Student: The target is the tail assembly chaperone of an uncultured Caudovirales phage: MTDLSNFIPTSDTITVLLKNPTTDEYIKKDDGTEMSITVYATHSKEYKAAMHEQTNKRIAKAQKLKKNMTFSAEDIEAATIEIVAKTTKDWDVQFNKKSLKFSVAEAISLYEKLPFVREQVAEAQEDYTSFLKL

The starting nanobody, numbered sequentially, is: QVQLQESGGGLVQPGGSLRLSCAASGSTISNYVVGWYRQVPGKERELVATITSDGSTNFADSARGRFTISRGNAKNTVYLQMNNLKPEDTAVYYCWSARPLFFFRGTWGQGTQVTVSS

Structure prediction before any mutation:
């Protein structure tokens, strides 16, 4: 009999091994190890805080300008990049043959340049089953 | 969650009309903002029109006066009526929906091709 306690998450982060979008193979560093990104899950306090910050900024902007909210494709993409970047904890990746030092600013840049990376990590953040004990 | 399916695209002559439908499943979208966007290969996806839950609409300059957007909440569907179509309107049209304050977690449809050619 399956018990509801089995569905309580045991972790708030996941390390995503990046895959080549064309071949579906793991992307390797020069030393042969996989490139990875560690992100906070959507159920985490860190993700919820980032989400609330985005929401509050949007409410404040609408009130200040006394205008209805608009939903340009550019605004949607920018907000998506920002929240994924702010909910990235750390990474182990190479760019231009060098290890790329983690920062939120670097994450924004990487996720803007490489949408497939952003998509893989965002998908992992939302995969509730990945945070359950087997 | 919400899944969106566009329909109603096709080939039409300049000056013609098409009605696009965005049918939602998985959840009711009556409280969501819904938008139509279009994309030409090699260009960025651009907003065409939006409709909020209170019925307020917004249109890109290129669509204003020619297109209308409406809800059929009983059918969980949003429509884009496109009149006086021009070759410049040729694009893949996408539906998007989200709760307004959580627009970064919205859902895109698969797209429907609209081709305006003589």
């Amino acid at each position: 009999m399956t018990d509801l306690s089995n569905f309580i998450p045991t972790s708030d982060t996941i390390t995503v091994l990046l895959k080549n979008p064309t071949t579906d193979e793991y992307i390797k560093k020069d030393d042969g190890t996989e490139m990875s990104i560690t992100v906070y899950a959507t159920h985490s306090k860190e993700y919820k805080a980032a989400m609330h910050e985005q929401t509050n900024k949007r409410i404040a902007k609408a009130q200040k300008l006394k205008k209805n909210m608009t939903f340009s494709a550019e605004d949607i993409e920018a907000a998506t990049i920002e929240i994924v970047a702010k909910t990235t904890k750390d990474w182990d990746v190479q760019f231009n043959k060098k290890s790329l030092k983690f920062s939120v600013a670097e994450a924004i840049s990487l996720y803007e340049k490489l949408p497939f990376v952003r998509e893989q990590v965002a998908e992992a953040q939302e995969d509730y089953t990945s945070f359950l004990k087997l | 969650q919400v899944q969106l399916q566009e329909s109603g695209g096709g080939l039409v002559q300049p000056g013609g009309s098409l009605r696009l439908s965005c049918a939602a499943s998985g959840s009711t979208i009556s409280n969501y903002v819904v938008g139509w966007y279009r994309q030409v290969p090699g260009k960025e996806r651009e907003l065409v029109a939006t409709i909020t839950s209170d019925g307020s609409t917004n249109f890109a300059d290129s669509a204003r006066g020619r297109f209308t957007i409406s809800r059929g909440n009983a059918k969980n569907t949003v429509y884009l009526q496109m009149n006086n179509l021009k070759p410049e309107d040729t694009a893949v049209y996408y539906c998007w929906s989200a709760r307004p304050l959580f627009f970064f977690r919205g859902t895109w449809g698969q797209g429907t091709q609209v081709t305006v050619s003589s």

Tutor: All structures and outcomes here are computed rather than measured, with each effect judged by comparing predicted interfaces.

Student: Could W to M at position 96, L to T at 101 and F to L at 103 give the binder a tighter hold?

Tutor: No, the predicted hold is far looser, with no reliable pose. In the starting CDR3 loop, W96 lies against target F71 and I76, L101 against target T55, I59 and M69, and F103 against target R58, F71, D75, I76 and A79. Each edit shrinks a side chain, so together they may remove too much hydrophobic surface.

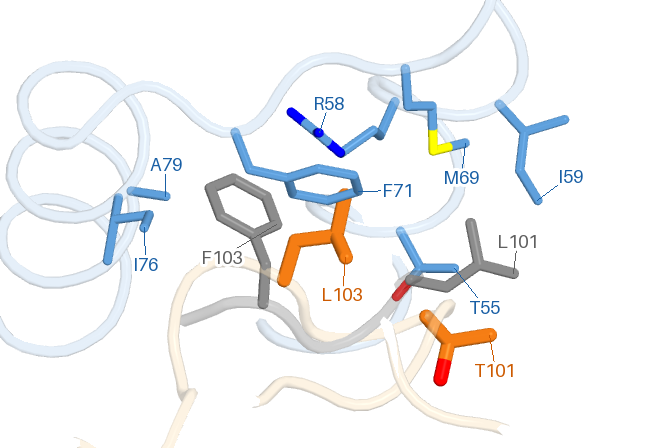
L to T at 101 and F to L at 103, overlaid on the earlier pose near target T55 and F71, with old side chains gray, new ones orange and target residues blue. The close-ups each come from a single predicted structure, whose polar contacts are dashed; the text goes by what most predictions agree on, which may be fewer bonds.

Student: Do L to E at position 101, F to I at 103 and F to G at 104 leave binding intact?

Tutor: Yes, and predicted binding improves, making this the running best. Binder I103 keeps all the phenylalanine's partners. Binder E101 retains the backbone hydrogen bond to target T55 but loses I59 and M69. Binder G104 only grazes target Q54, A79 and T80, where the ring had met M51, Q54, A79 and I83, while binder R105 gains target M51. Removing bulk may help the loop settle, though no single edit can take the credit.

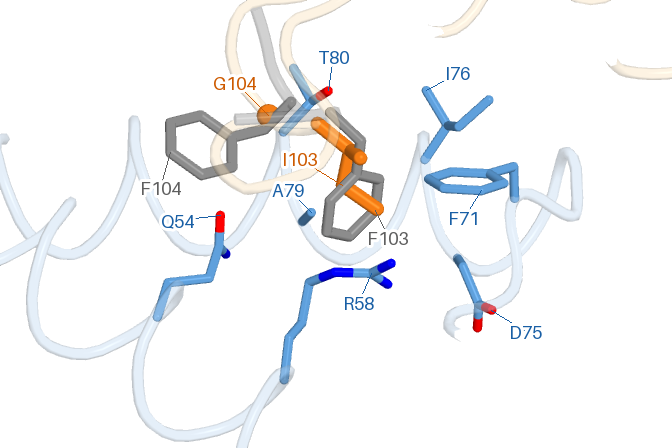
F to I at 103 and F to G at 104, beside target Q54, F71 and A79.

Student: Can I order G to R at position 104 without worrying about losing binding?

Tutor: No, predicted binding drops sharply, and the model cannot place the binder with confidence. The glycine sits right beside target Q54, A79 and T80. A long, charged side chain probably fits poorly against those helices, or the loop may now need glycine's backbone freedom.

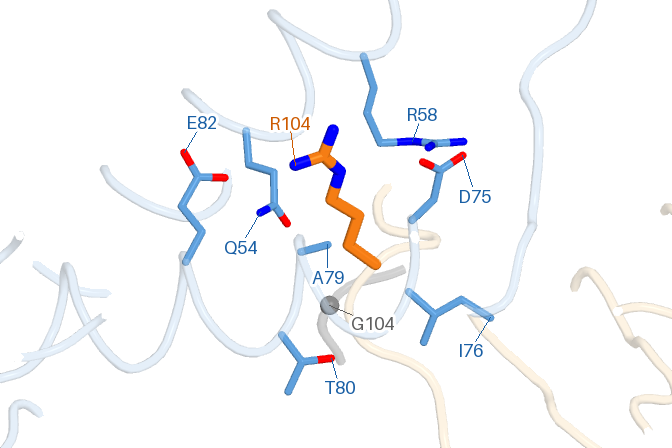
G to R at 104, overlaid on the earlier pose near target Q54, A79 and T80.

Student: Can the mutant with P to V at position 100, F to W at 102 and I to L at 103 out-bind the running best?

Tutor: No, it is predicted to fall short. Binder V100 touches target M69 instead of F71, and binder W102 keeps target M51 but loses T55. Binder L103 retains target R58 and F71 while losing D75, I76 and A79. Leucine branches farther from the backbone than isoleucine and may fill this site less well, although the other edits could also shift the loop.

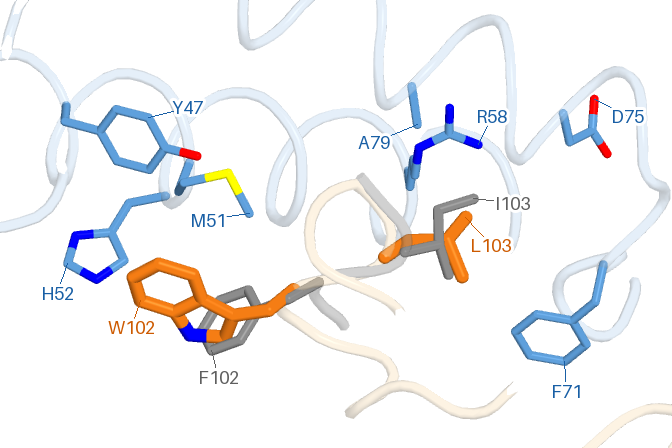
I to L at 103 and F to W at 102, near target M51, R58 and F71.

Student: Do T to I at position 50, P to D at 100 and I to A at 103 make this binder stickier?

Tutor: No, it is predicted to be far less sticky, with no dependable pose. Binder T50 in CDR2, P100 and I103 all touch target F71. Alanine offers that ring little surface, and aspartate brings a charge beside it, so either could contribute.

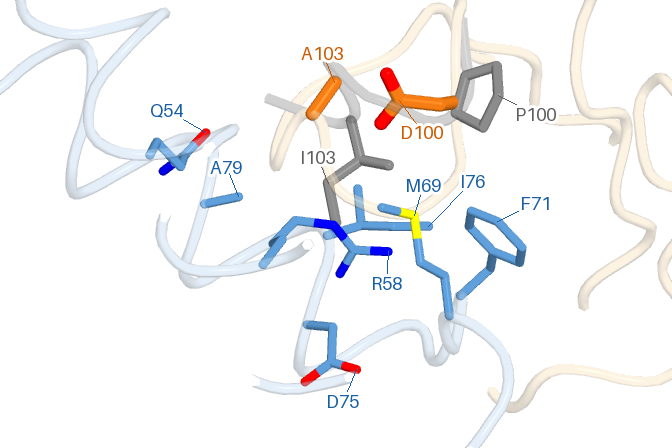
I to A at 103 and P to D at 100, overlaid on the earlier pose near target R58 and F71.

Student: Does the mutant with V to N at position 33, I to F at 103 and G to F at 104 bind less well than the running best?

Tutor: Yes, far less well in the prediction, and its placement is uncertain. Both phenylalanines were present at the start, so the pair can fit in some settings. That casts suspicion on swapping CDR1's V33, a nonpolar neighbour of target F71, for a polar amide, but the edit is not isolated.

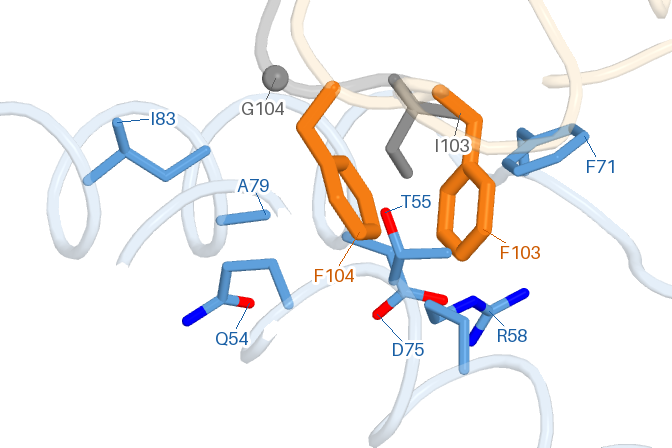
I to F at 103 and G to F at 104, near target Q54, F71 and I83.

Student: Could P to G at position 100, F to V at 102 and I to T at 103 tighten the hold?

Tutor: No, the modelled hold is much looser, and no convincing complex forms. Binder P100 rests on target F71, and binder F102 on target M51 and T55. Glycine probably slackens the loop, valine covers less of the helix, and threonine puts a hydroxyl into the isoleucine's largely nonpolar contact.

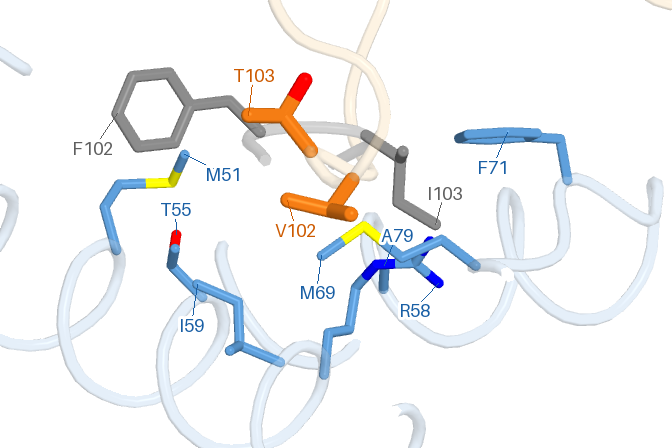
I to T at 103 and F to V at 102, overlaid on the earlier pose near target M51, T55 and F71.

Student: Do E to M at position 101, F to N at 102 and R to K at 105 leave binding intact?

Tutor: Yes, predicted binding improves, and this becomes the running best. Binder M101 keeps the backbone bond to target T55 and recovers I59 and M69, which suit a flexible, nonpolar chain. Binder N102 still touches target M51 and now hydrogen-bonds to T55. Binder K105 keeps target M51 but gives up T42. The restored packing and new bond are plausible causes, though they arrive together.

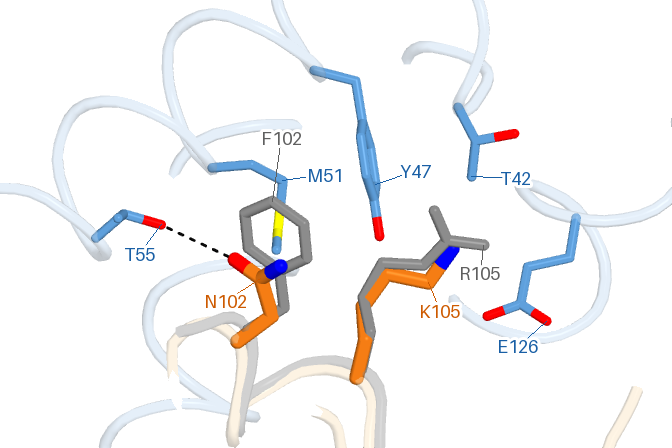
R to K at 105 and F to N at 102, near target T42, M51 and T55.

Student: Can I safely order I to S at position 103, G to I at 104 and K to L at 105?

Tutor: No, binding is expected to drop steeply, with no trustworthy pose. Serine would leave much of the space by target F71, I76 and A79 empty. Binder G104 now makes a backbone hydrogen bond to target T80, which a branched side chain could disturb. The leucine's effect near target M51 cannot be separated out.

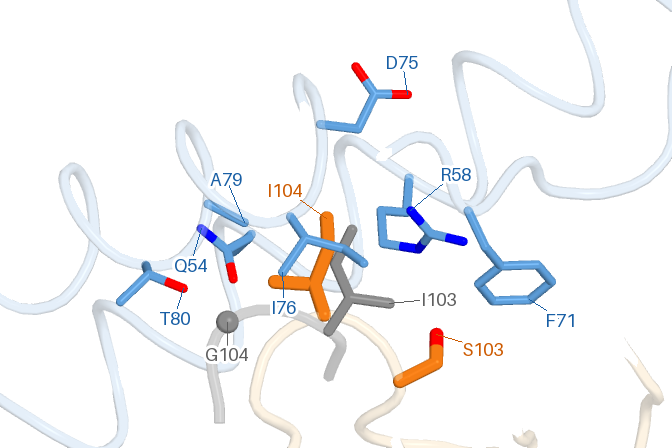
I to S at 103 and G to I at 104, overlaid on the earlier pose near target F71, A79 and T80.

Student: Can T to D at position 50, P to L at 100 and I to L at 103 out-bind the running best?

Tutor: No, the mutant falls far short in the prediction, and its pose is doubtful. All these positions border target F71, an awkward neighbour for aspartate's charge. Binder P100 also now accepts a backbone hydrogen bond from target R58, and losing the proline ring might disturb that geometry.

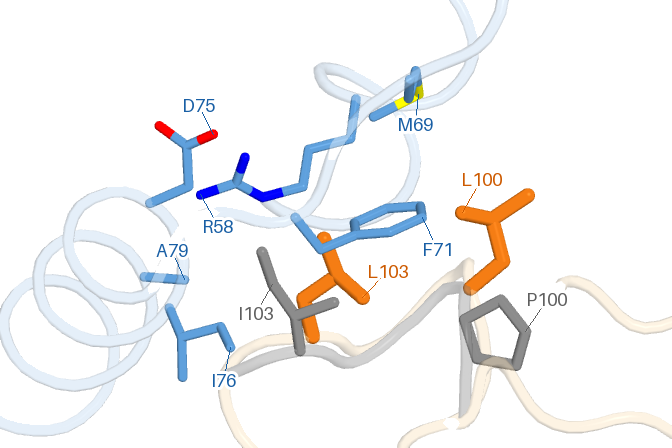
I to L at 103 and P to L at 100, near target R58, F71 and I76.

Student: Do V to F at position 33, P to W at 100 and I to W at 103 make the binder stickier?

Tutor: No, the model finds it far less sticky and cannot dock it convincingly. Compact side chains surround target F71 at these positions. Large rings offer more hydrophobic surface, but here they probably compete for the same space.

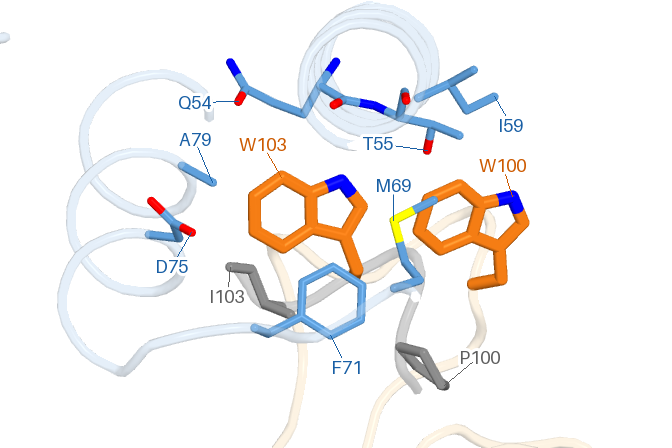
I to W at 103 and P to W at 100, near target M69, F71 and A79.

Student: Does the mutant with only N to L at position 102 bind less well than the running best?

Tutor: Yes, predicted binding is far weaker, with no settled pose. Leucine is close to asparagine in size and might still touch target M51, but it cannot make the side-chain hydrogen bond to T55. That suggests the amide matters in this loop, although earlier designs managed with phenylalanine here.

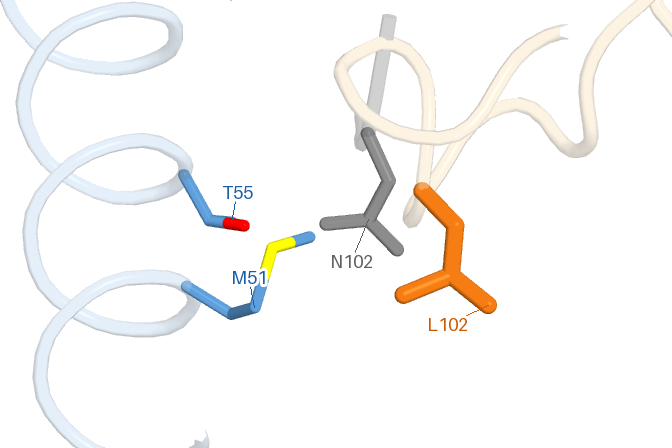
N to L at 102, overlaid on the earlier pose beside target M51 and T55.

Student: Could P to W at position 100, by itself, give a tighter hold?

Tutor: No, the computed hold is far looser, and the placement becomes unreliable. Proline touches target F71 while its backbone bonds to R58. Tryptophan adds bulk and removes a constraint on the backbone, and either could unseat the loop.

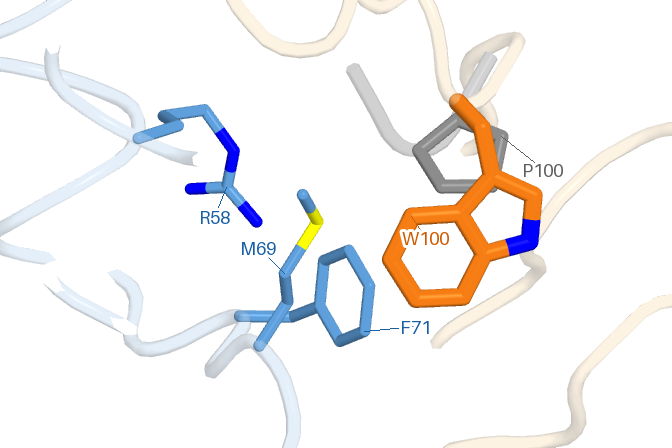
P to W at 100, overlaid on the earlier pose near target R58, M69 and F71.

Student: Do S to D at position 56, N to F at 102 and I to F at 103 leave binding intact?

Tutor: No, they badly impair predicted binding, leaving no credible pose. Binder S56 in CDR2 has no consistent target contact, so suspicion falls on CDR3. There, F102 gives up the amide that bonds to target T55, and F103 adds bulk beside target F71.

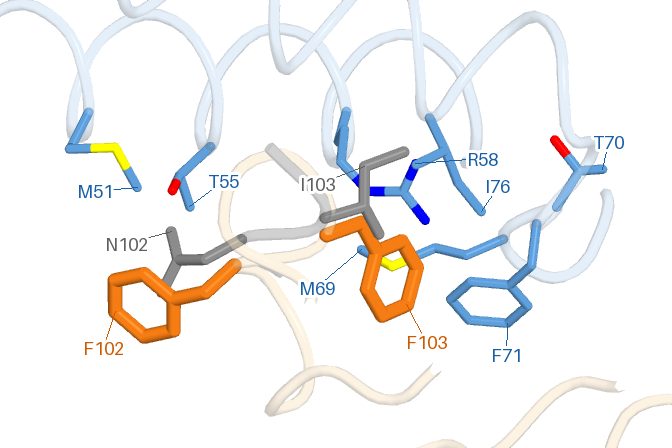
I to F at 103 and N to F at 102, overlaid on the earlier pose near target M51, T55 and F71.

Student: Can I order just I to W at position 103 without losing binding?

Tutor: No, binding is predicted to fall heavily, and the pose is uncertain. The isoleucine nestles among target R58, F71, D75, I76 and A79. Tryptophan's broad, rigid rings are probably too large for that space.

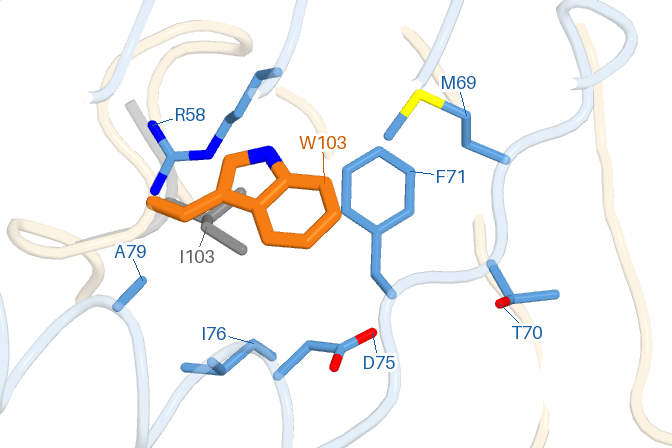
I to W at 103, near target R58, F71, I76 and A79.

Student: Can the mutant with I to F at position 103 alone out-bind the running best?

Tutor: No, it falls far short in the model, without a secure pose. Yet in the starting design, F103 touches the same target residues as I103 does now, so those contacts don't explain the loss. The neighbouring edits may have reshaped the loop so that a ring no longer fits.

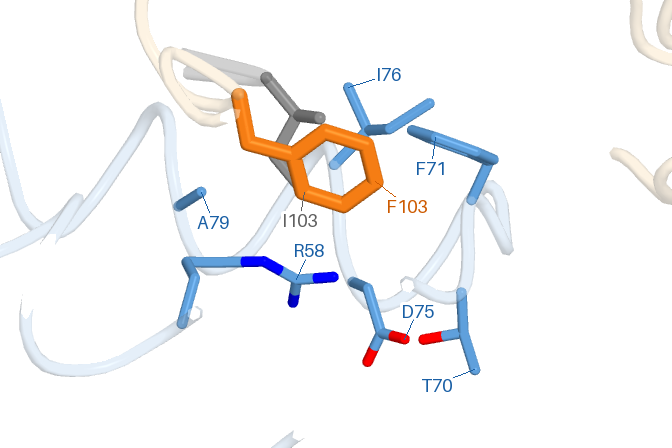
I to F at 103, near target R58, F71, D75 and I76.

Student: Does K to V at position 105 make this binder stickier?

Tutor: Yes, it is predicted to be stickier and becomes the running best. The lysine touches only target M51, whereas valine also reaches Y47 and I83, a hydrophobic patch that probably prefers a compact, uncharged partner. Nearby, binder G104 gains a backbone hydrogen bond to target Q54, and binder N102 loses contact with target M51. This gain belongs to a single edit.

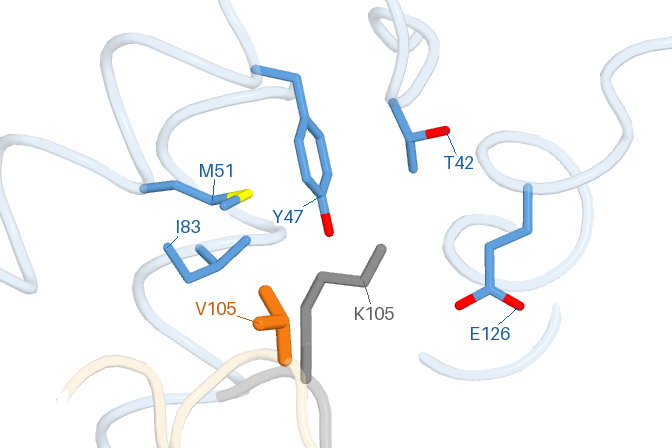
K to V at 105, beside target Y47, M51 and I83.

Student: Does the mutant with T to L at position 50, N to Y at 102 and I to T at 103 bind less well than the running best?

Tutor: Yes, much less well by prediction, with no clear pose. Tyrosine's hydroxyl lies too far out to mimic the asparagine's bond to target T55 easily. The other edits change both size and polarity around target F71, so the blame may be shared.

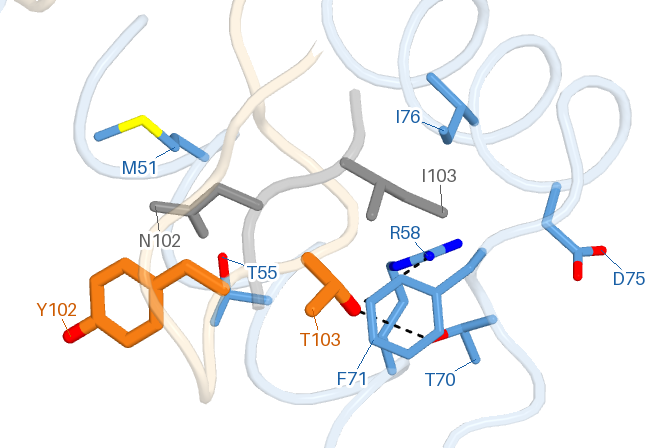
I to T at 103 and N to Y at 102, near target T55, F71 and I76.

Student: Which design comes out best overall?

Tutor: The mutant that gains V105: QVQLQESGGGLVQPGGSLRLSCAASGSTISNYVVGWYRQVPGKERELVATITSDGSTNFADSARGRFTISRGNAKNTVYLQMNNLKPEDTAVYYCWSARPMNIGVGTWGQGTQVTVSS

Relative to the start, it carries L to M at position 101, F to N at 102, F to I at 103, F to G at 104 and R to V at 105. Its predicted binding is far better, though the modelled interface is only moderately confident.

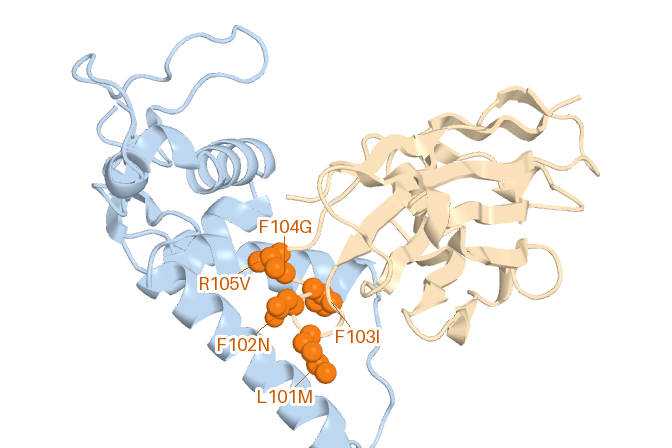
The final complex, with the target pale blue, the binder pale orange and side chains that differ from the start as orange spheres.

Student: So what does this target want from a binder?

Tutor: The predictions favor a close-fitting, mostly nonpolar cradle for target F71, formed by binder V33, T50, W96, P100 and I103. Binder framework residue Y37 hydrogen-bonds to that phenylalanine's backbone and joins binder W96 and W108 against target I76.

Along CDR3, they favor proline at 100, with its backbone bonded to target R58, and a flexible hydrophobic chain at 101, reaching target I59 and M69. Position 102 suits a small amide that bonds to target T55, and 103 suits isoleucine. Glycine at 104 lets the backbone approach target Q54, while a compact hydrophobic residue at 105 meets target Y47, M51 and I83.

In this loop, the predictions argue against tryptophan at 100, leucine at 102, aromatic rings at 103 and arginine at 104. Small, polar or charged replacements around target F71 also look unfavorable, although that evidence comes only from combined edits.